# A nanobody interface on a DUF2470 domain

The chosen site on the DUF2470 domain-containing protein from Gemmatimonadota posed a mixed chemical problem. Aromatic and aliphatic side chains, which favor burial, lay beside aspartates and backbone groups, which need water or polar partners.

Target sequence: MTTETTSALAPADVLAATRDFFLGDDRMVDAWVDTESDTHIAFCTFRGNLSVAAFPDPAGPDGTRIRVTTLREEGIVPRLLAYLALAHARPSNVGP

Starting nanobody (VHH): EVQLVESGGGLVQTGDSLRLSCAASGSISSSDNVAWFRQAPGKQRELVARVSSDGSTGYADFAKVRFTISRDTAKQTVYLQMSSLRPEDTAVYYCAVQRRTTNYWGQGTQVTVSS

Backbone model:
């Protein structure tokens, strides 16, 4: 299964928030980082796998395109996307 | 830094048992999570079993009955006891340690199960 969405976070910040979702939570999905790069992070789980790719999308509505690909972790994708959506809602309302 | 060395793999027959060992060259902390992974040719690496810092264990469905993960803190060693081996268990088996923000991986040990 592959799902795409967008974010106002920079690609690196999307990947960092994804890492926090899977590893900063003290419960839930047993997820282990399998591979990672400047553009993606991939996890192994007991049921399958999940990866997130983030790349610039200047023609898009938010500036970053996110691609989530999973084998057998389809149920977690909505929670991950909601988490990523909330991650850009917080801090600095201070403009440049 | 933690260096991990797996051992105990080999060629066995269907129905056999094997015990894999993972030796750490540094201290494995009580706060570390430890796991076994496997990767068969042409397939993605998959999580087999883990033991968390609180001693709780978890297993993939294919391993839940036949495999047991254990940890010997005194020897700085983690084990995977595999029973009732099947040809589909043929893979390279990797030990991994998750320490806060860093994962450490072993180089893997080959397990081959003949019919």
């Amino acid at each position: 299964m592959t799902t795409e969405t967008t974010s106002a976070l920079a690609p690196a910040d999307v990947l960092a928030a994804t890492r926090d979702f899977f590893l900063g939570d003290d419960r839930m999905v047993d997820a282990w980082v399998d591979t990672e790069s400047d553009t993606h992070i991939a996890f192994c789980t007991f049921r399958g796998n999940l990866s997130v790719a983030a790349f610039p999308d200047p023609a898009g509505p938010d500036g970053t395109r996110i691609r989530v690909t999973t084998l057998r972790e389809e149920g977690i994708v909505p929670r991950l996307l909601a988490y990523l959506a909330l991650a850009h809602a917080r801090p600095s309302n201070v403009g440049p | 830094e933690v260096q991990l060395v797996e051992s105990g793999g080999g060629l066995v027959q269907t129905g056999d048992s094997l015990r894999l060992s993972c030796a750490a060259s540094g201290s494995i902390s009580s706060s570390d999570n430890v796991a076994w992974f496997r990767q068969a040719p042409g397939k993605q690496r998959e999580l087999v079993a883990r033991v968390s810092s609180d001693g709780s264990t978890g297993y993939a469905d294919f391993a839940k009955v036949r495999f047991t993960i254990s940890r010997d803190t005194a020897k700085q060693t983690v084990y995977l006891q595999m029973s009732s081996l099947r040809p589909e268990d043929t893979a390279v088996y990797y030990c991994a340690v998750q320490r806060r923000t860093t994962n450490y991986w072993g180089q893997g040990t080959q397990v081959t199960v003949s019919s």

All structures and outcomes were computed rather than measured, so every statement about binding is a prediction drawn from a modelled interface. Numbering is sequential along each chain, without an antibody scheme.

Initially, binder N33, A35, F37, A96 and Q98 surrounded target W32, while binder L47 and R50 lay against target F46. Salt bridges joined binder R45 and R50 to target D34 and D30, respectively. This design was the first running best; all mutations below are in the binder.

## The aromatic patch

The first variant combined N33F and A35I, at positions touching target W32, with G58W near target F46 and R50M at the salt bridge to target D30. It ranked lower and could not be placed confidently. Crowding or loss of the positive charge might have been responsible.

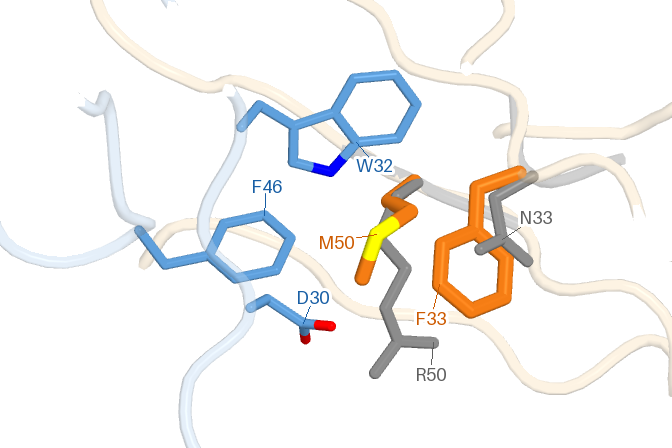
R50M and N33F near target D30, W32 and F46, superimposed on the earlier pose, with old side chains gray, new ones orange and target residues blue. Only one of the repeated predictions is pictured each time, with dashes for its possible hydrogen bonds; a bond that most other predictions lack is treated as absent in the text.

V34H and A35R altered the surroundings of target W32, while G58R and Y59V replaced residues grazing target F46. The variant underperformed in silico, with no reliable pose. Arginines may have been awkward to accommodate beside these rings.

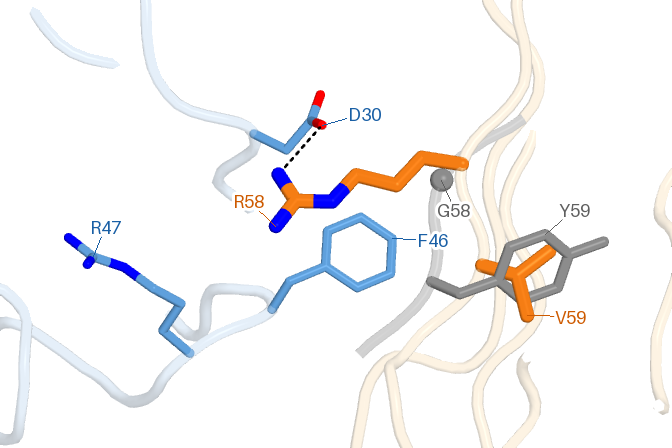
G58R and Y59V with target D30, F46 and R47.

N33V and V34Y, near target W32, were next combined with Y59W, near target F46, and R50Y, the partner of target D30. The result was inferior by the score and its placement uncertain. Tyrosine cannot form the original salt bridge, which offered one possible explanation.

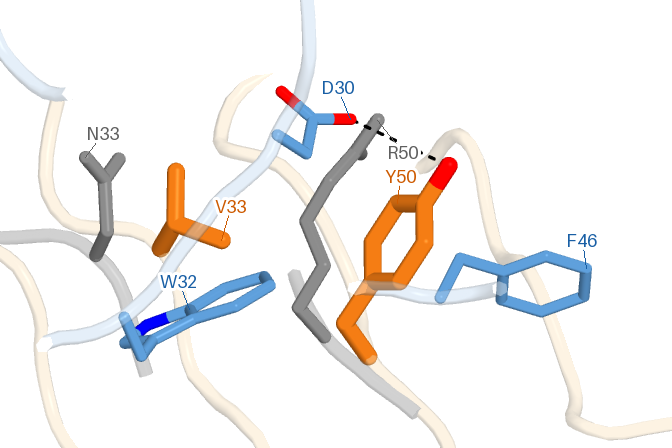
R50Y and N33V with target D30, W32 and F46.

V34M, A35G and V97Y all bordered target W32; the accompanying N103I replaced a residue hydrogen-bonded to the backbone of target V33. This set was predicted to be harmful. Without a dependable model, the cause remained open.

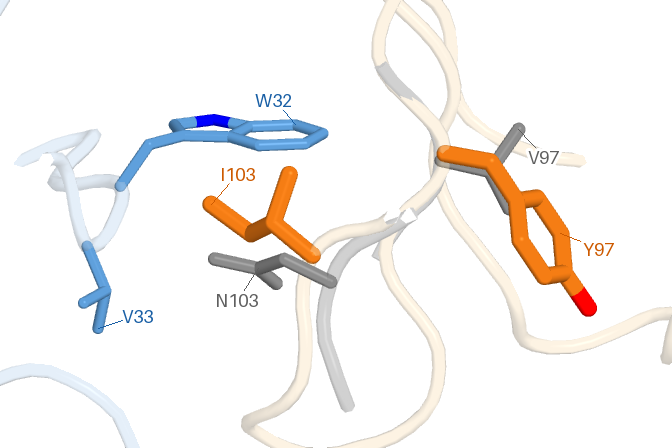
N103I and V97Y near target W32 and V33, overlaid on the earlier pose.

A35D and A96G changed alanines lying against target W32, together with Y59W near target F46 and N103D at the bond to target V33. The variant ranked lower, again without a credible pose, leaving the starting design in place. Burying a carboxylate beside tryptophan was plausibly costly.

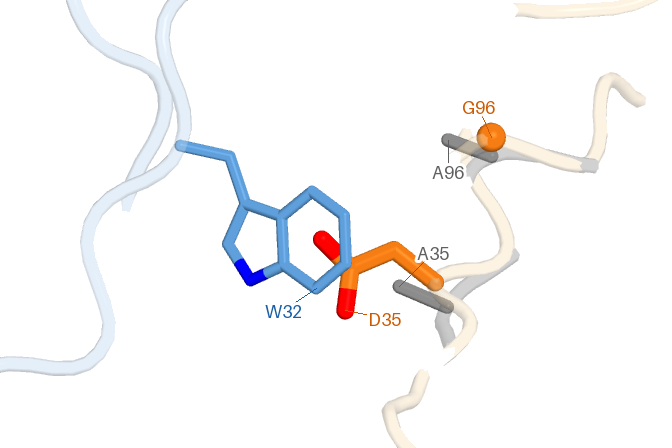
A35D and A96G beside target W32, overlaid on the earlier pose.

## CDR3 between helix and strand

V97I and Q98R changed residues that respectively grazed and rested on target W32. The pair outperformed the starting design in silico and became the running best. Binder I97 remained peripheral, whereas R98 contacted target L23, V29 and W32 and hydrogen-bonded to the backbone of target M28 and A31. Arginine's long stem and hydrogen-donating tip probably suited this mixed surface, although the mutation was not tested alone.

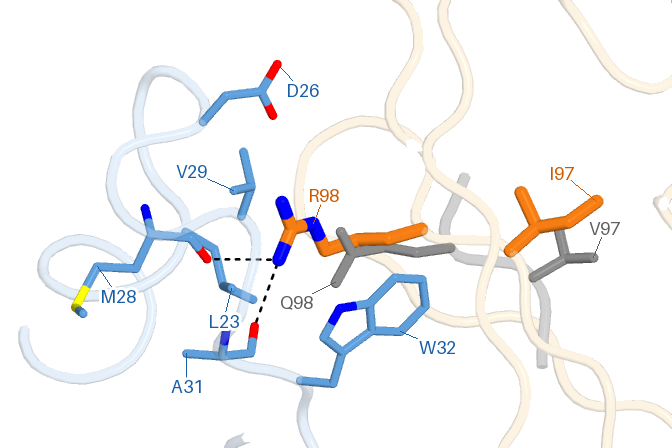
Q98R and V97I with target L23, M28, V29, A31 and W32.

G58A and Y59L, at the edge of target F46, were joined by T101M, which faced target R19 and L23, and N103Q, the partner of target V33. The variant was superior by the score, and all four mutations were carried forward. Binder M101 retained a backbone hydrogen bond with target R19 and extended over target D20 and G24. Binder Q103 kept its bond while adding packing on target W32 and V33, and A58 settled against target F46. Broader coverage apparently outweighed the loss of a hydrogen bond between binder Q44 and target N49.

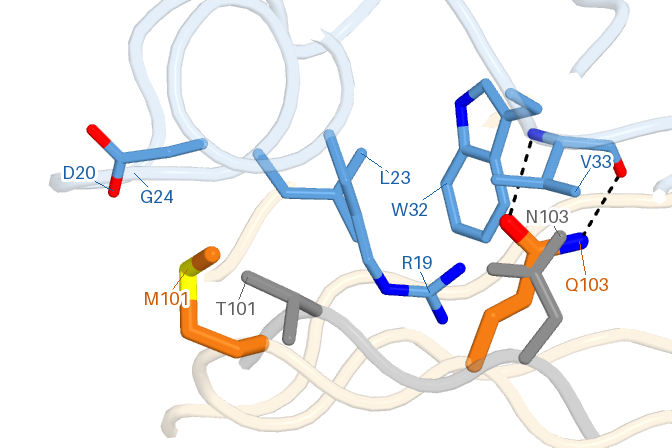
T101M and N103Q with target R19, D20, L23, G24, W32 and V33.

V34M, beside target W32, accompanied R98S, M101G and Q103D, at the positions engaging the target's loop backbone, helix and V33, respectively. The variant ranked far lower and yielded no trustworthy pose. Shortening these CDR3 side chains together probably removed much of the contact surface.

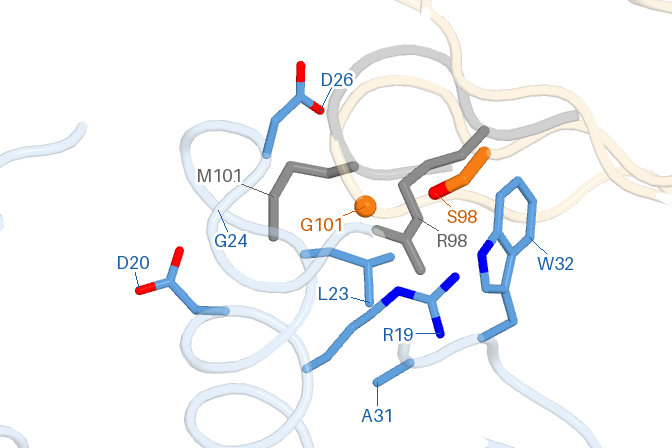
R98S and M101G near target R19, D20, L23, A31 and W32, overlaid on the earlier pose.

## CDR2 and the neighbouring contacts

V34E and A35G adjoined target W32, while S53A and L59F changed residues skimming target D26 and F46. Together they were predicted to be harmless, but were not retained. Binder G35 largely lost contact with the tryptophan and E34 stayed marginal, suggesting some tolerance at these positions.

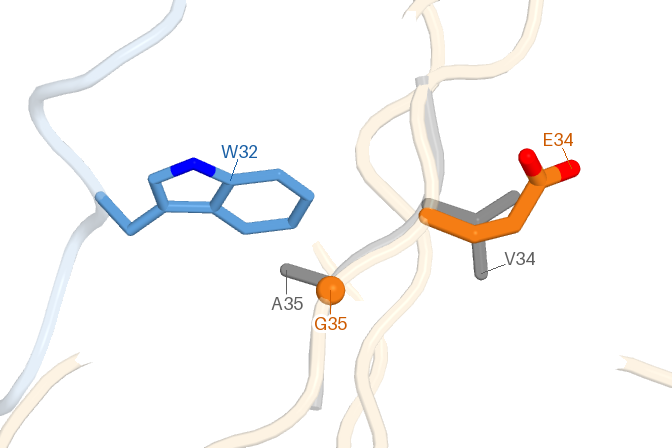
A35G and V34E beside target W32.

N33I replaced a hydrogen-bond partner of target D26, and S52V a residue near target V29; M101R and Q103I changed the contacts with the target's helix and V33. This variant was far inferior by the score. Binder I33 and V52 packed on target V29, and salt bridges appeared between binder R101 and target D20 and between binder R98 and target D26. However, position 101 lost its helix packing and I103 could not maintain the hydrogen bond. The added charge pairs apparently did not compensate.

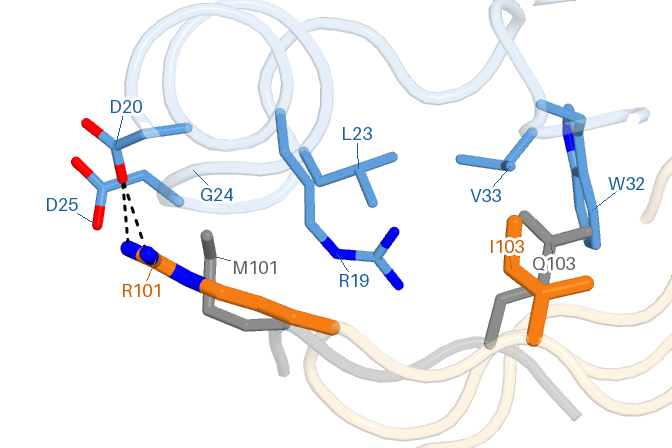
M101R and Q103I with target R19, D20, L23, W32 and V33.

A58S changed a residue resting on target F46, while S53V, L59I and I97L altered faint contacts with target D26, F46 and W32, respectively. The variant ranked level with the running best, which was kept. Contacts were essentially unchanged, suggesting that a small side chain sufficed at position 58.

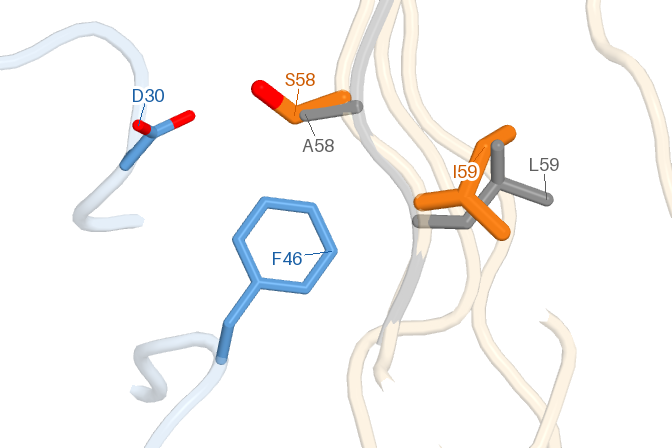
A58S and L59I with target D30 and F46.

S52T near target V29, A58G and L59P by target F46, and M101Q on the target helix were tested together. They underperformed by a wide margin in silico. Binder Q101 hydrogen-bonded to target D20 but packed only on target L23, while G58 scarcely reached target F46. Several contacts elsewhere also disappeared, so reduced packing and a proline-induced shift were both plausible causes.

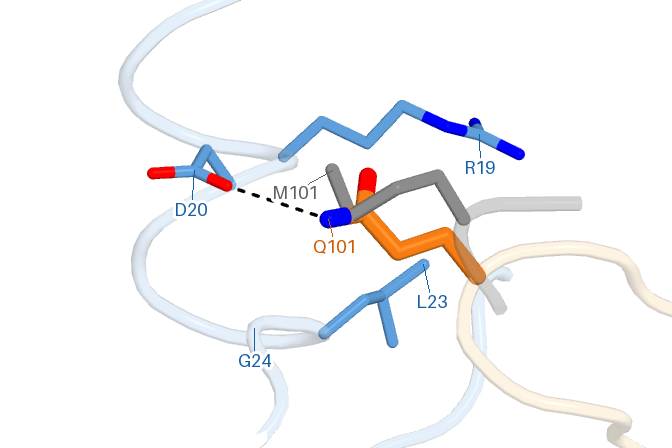
M101Q with target R19, D20, L23 and G24.

L59I and I97T, peripheral to target F46 and W32, were combined with T102I, which lacked a steady contact, and Q103R, at the bond to target V33. The set was predicted to be very harmful, and no confident placement emerged. Since L59I had been tolerated earlier, suspicion fell on the CDR3 mutations.

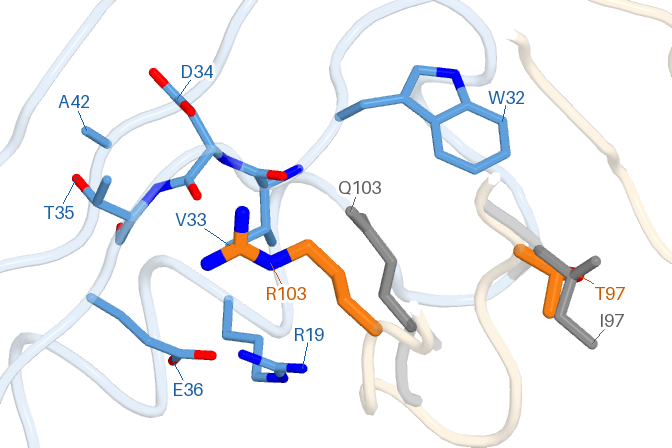
Q103R and I97T near target R19, W32, V33 and D34, overlaid on the earlier pose.

## CDR1 and the loop before the tryptophan

N33L replaced an asparagine that hydrogen-bonded to target D26 and touched target W32. With it came V34N, S52T and R100G, at light contacts with target W32, V29 and L23, respectively. The variant ranked higher and became the running best. Binder L33 packed on target D26, V29 and W32, T52 on target V29, and R50 now also on target W32. Better enclosure of this nonpolar patch may have helped, but similar contacts at position 33 had not rescued the N33I variant, and no single mutation could be credited.

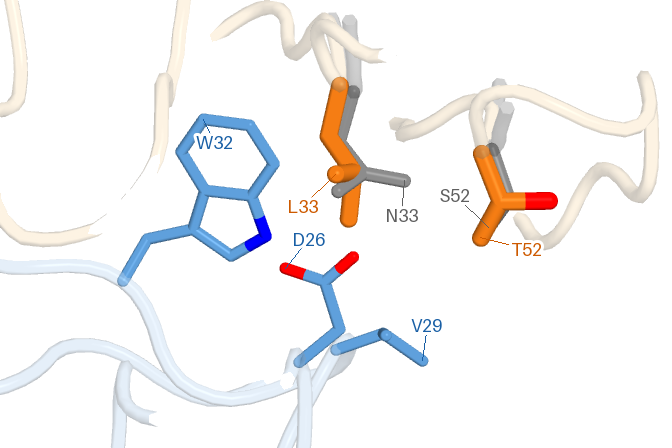
N33L and S52T with target D26, V29 and W32.

R50L, R98I and Q103M replaced the polar partners of target D30, the M28 and A31 backbone, and V33, while T102I lay near the target helix. The variant was far inferior by the score, with an unresolved pose. Nonpolar replacements presumably could not supply the salt bridge and hydrogen bonds.

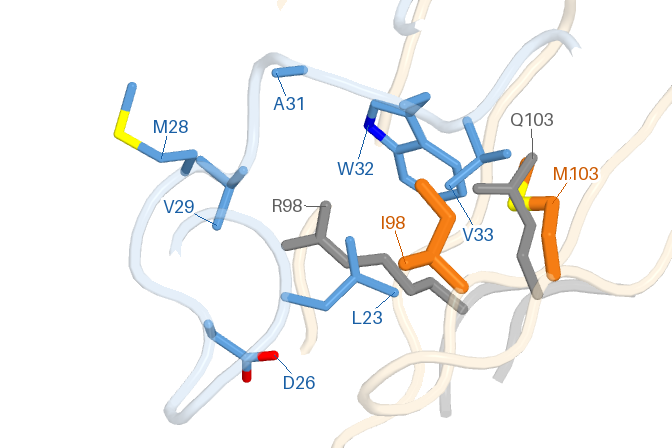
R98I and Q103M near target L23, M28, A31, W32 and V33, overlaid on the earlier pose.

L33I and A35L changed packing on target W32, alongside L59F near target F46 and the reversion Q103N at target V33. The combination ranked much lower and lacked a reliable pose. Asparagine had served at position 103 before, so crowding at position 35 was a reasonable, unproven suspect.

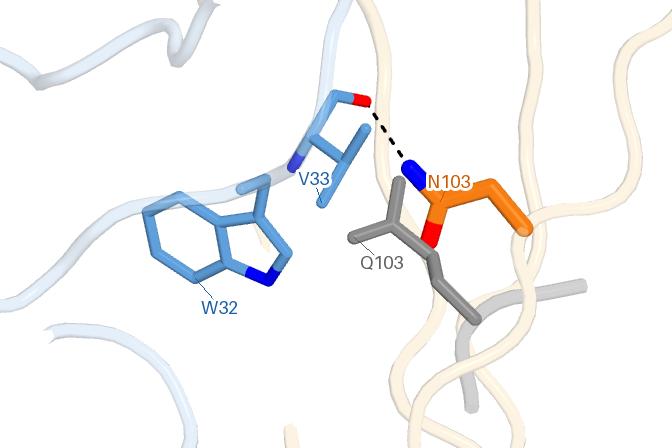
Q103N with target W32 and V33.

L33E and R98M altered residues flanking target W32, A58L a contact with target F46, and G100V a residue grazing target L23. These mutations were predicted to be strongly harmful, and placement was uncertain. Glutamate near target D26 may have been repelled, and methionine could not reproduce arginine's hydrogen bonds.

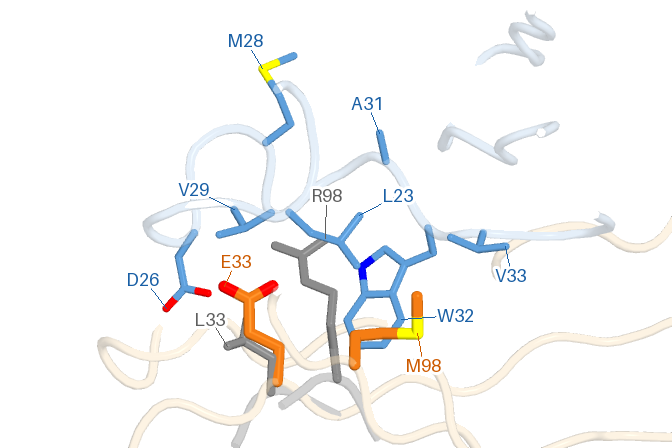
R98M and L33E near target D26, M28, V29, A31 and W32, overlaid on the earlier pose.

L33V shortened the side chain spanning target D26, V29 and W32, while L59W enlarged one at the margin of target F46. The pair underperformed markedly in silico. Binder V33 reached only target W32, T52 lost target V29, and W59 gained no packing. Insufficient reach at position 33 was the likelier explanation, though the tryptophan could have contributed.

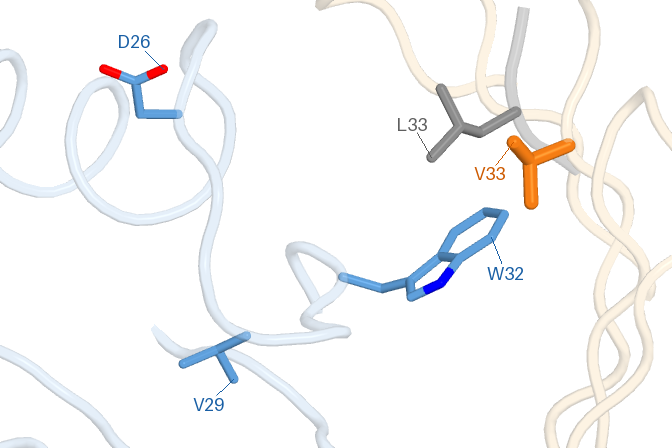
L33V with target D26, V29 and W32.

N34V and L59Y restored the starting residues at faint contacts with target W32 and F46. The variant was comparable by the score and was not adopted. Both contacts stayed marginal, suggesting that these positions had contributed little to the earlier gains.

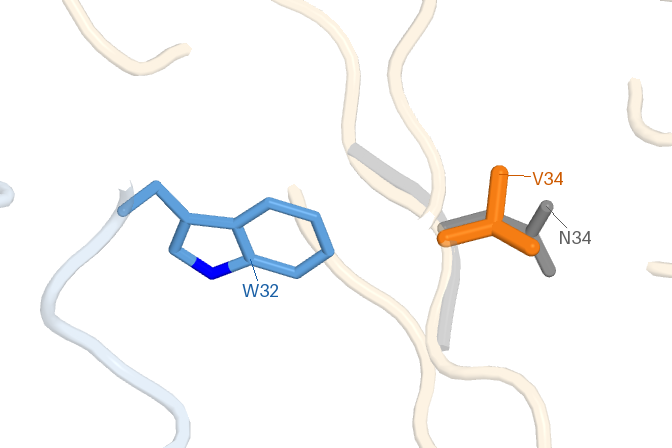
N34V beside target W32.

## The interface as a whole

The overall best design carried N33L, V34N, S52T, G58A, Y59L, V97I, Q98R, R100G, T101M and N103Q. It ranked far higher than the start, although its predicted interface was only moderately confident.

Final sequence: EVQLVESGGGLVQTGDSLRLSCAASGSISSSDLNAWFRQAPGKQRELVARVTSDGSTALADFAKVRFTISRDTAKQTVYLQMSSLRPEDTAVYYCAIRRGMTQYWGQGTQVTVSS

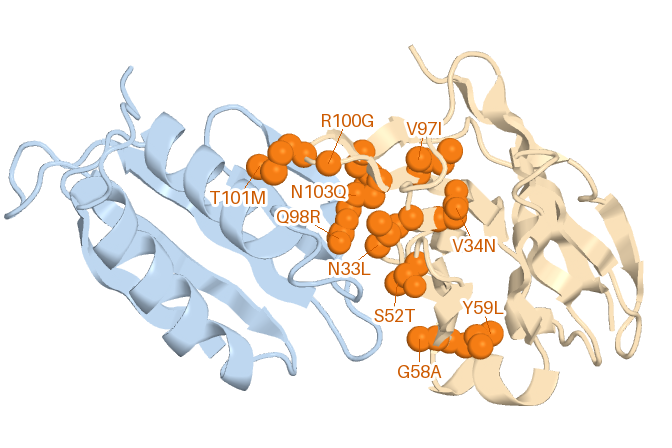
The final complex, with the target pale blue, the binder pale orange and side chains differing from the start as orange spheres.

The predictions favored enclosing target W32 with side chains that also reached a neighbouring feature: binder L33 to target V29, R98 to the loop backbone, Q103 to the backbone of target V33, and R50 to target D30 and F46. They favored flexible, nonpolar methionine at binder position 101 against the helix, and small residues at positions 35 and 58. Binder F37 and L47 supplied framework packing and R45 paired with target D34, though none was varied. Binder positions 34, 53 and 59 tolerated several substitutions.

With the caveat that mutations were tested in groups, the predictions argued against bulk at binder positions 35 and 58, shortening L33, replacing the polar groups of R50, R98 or Q103 with nonpolar ones, and trading the packing of M101 for a polar contact with target D20.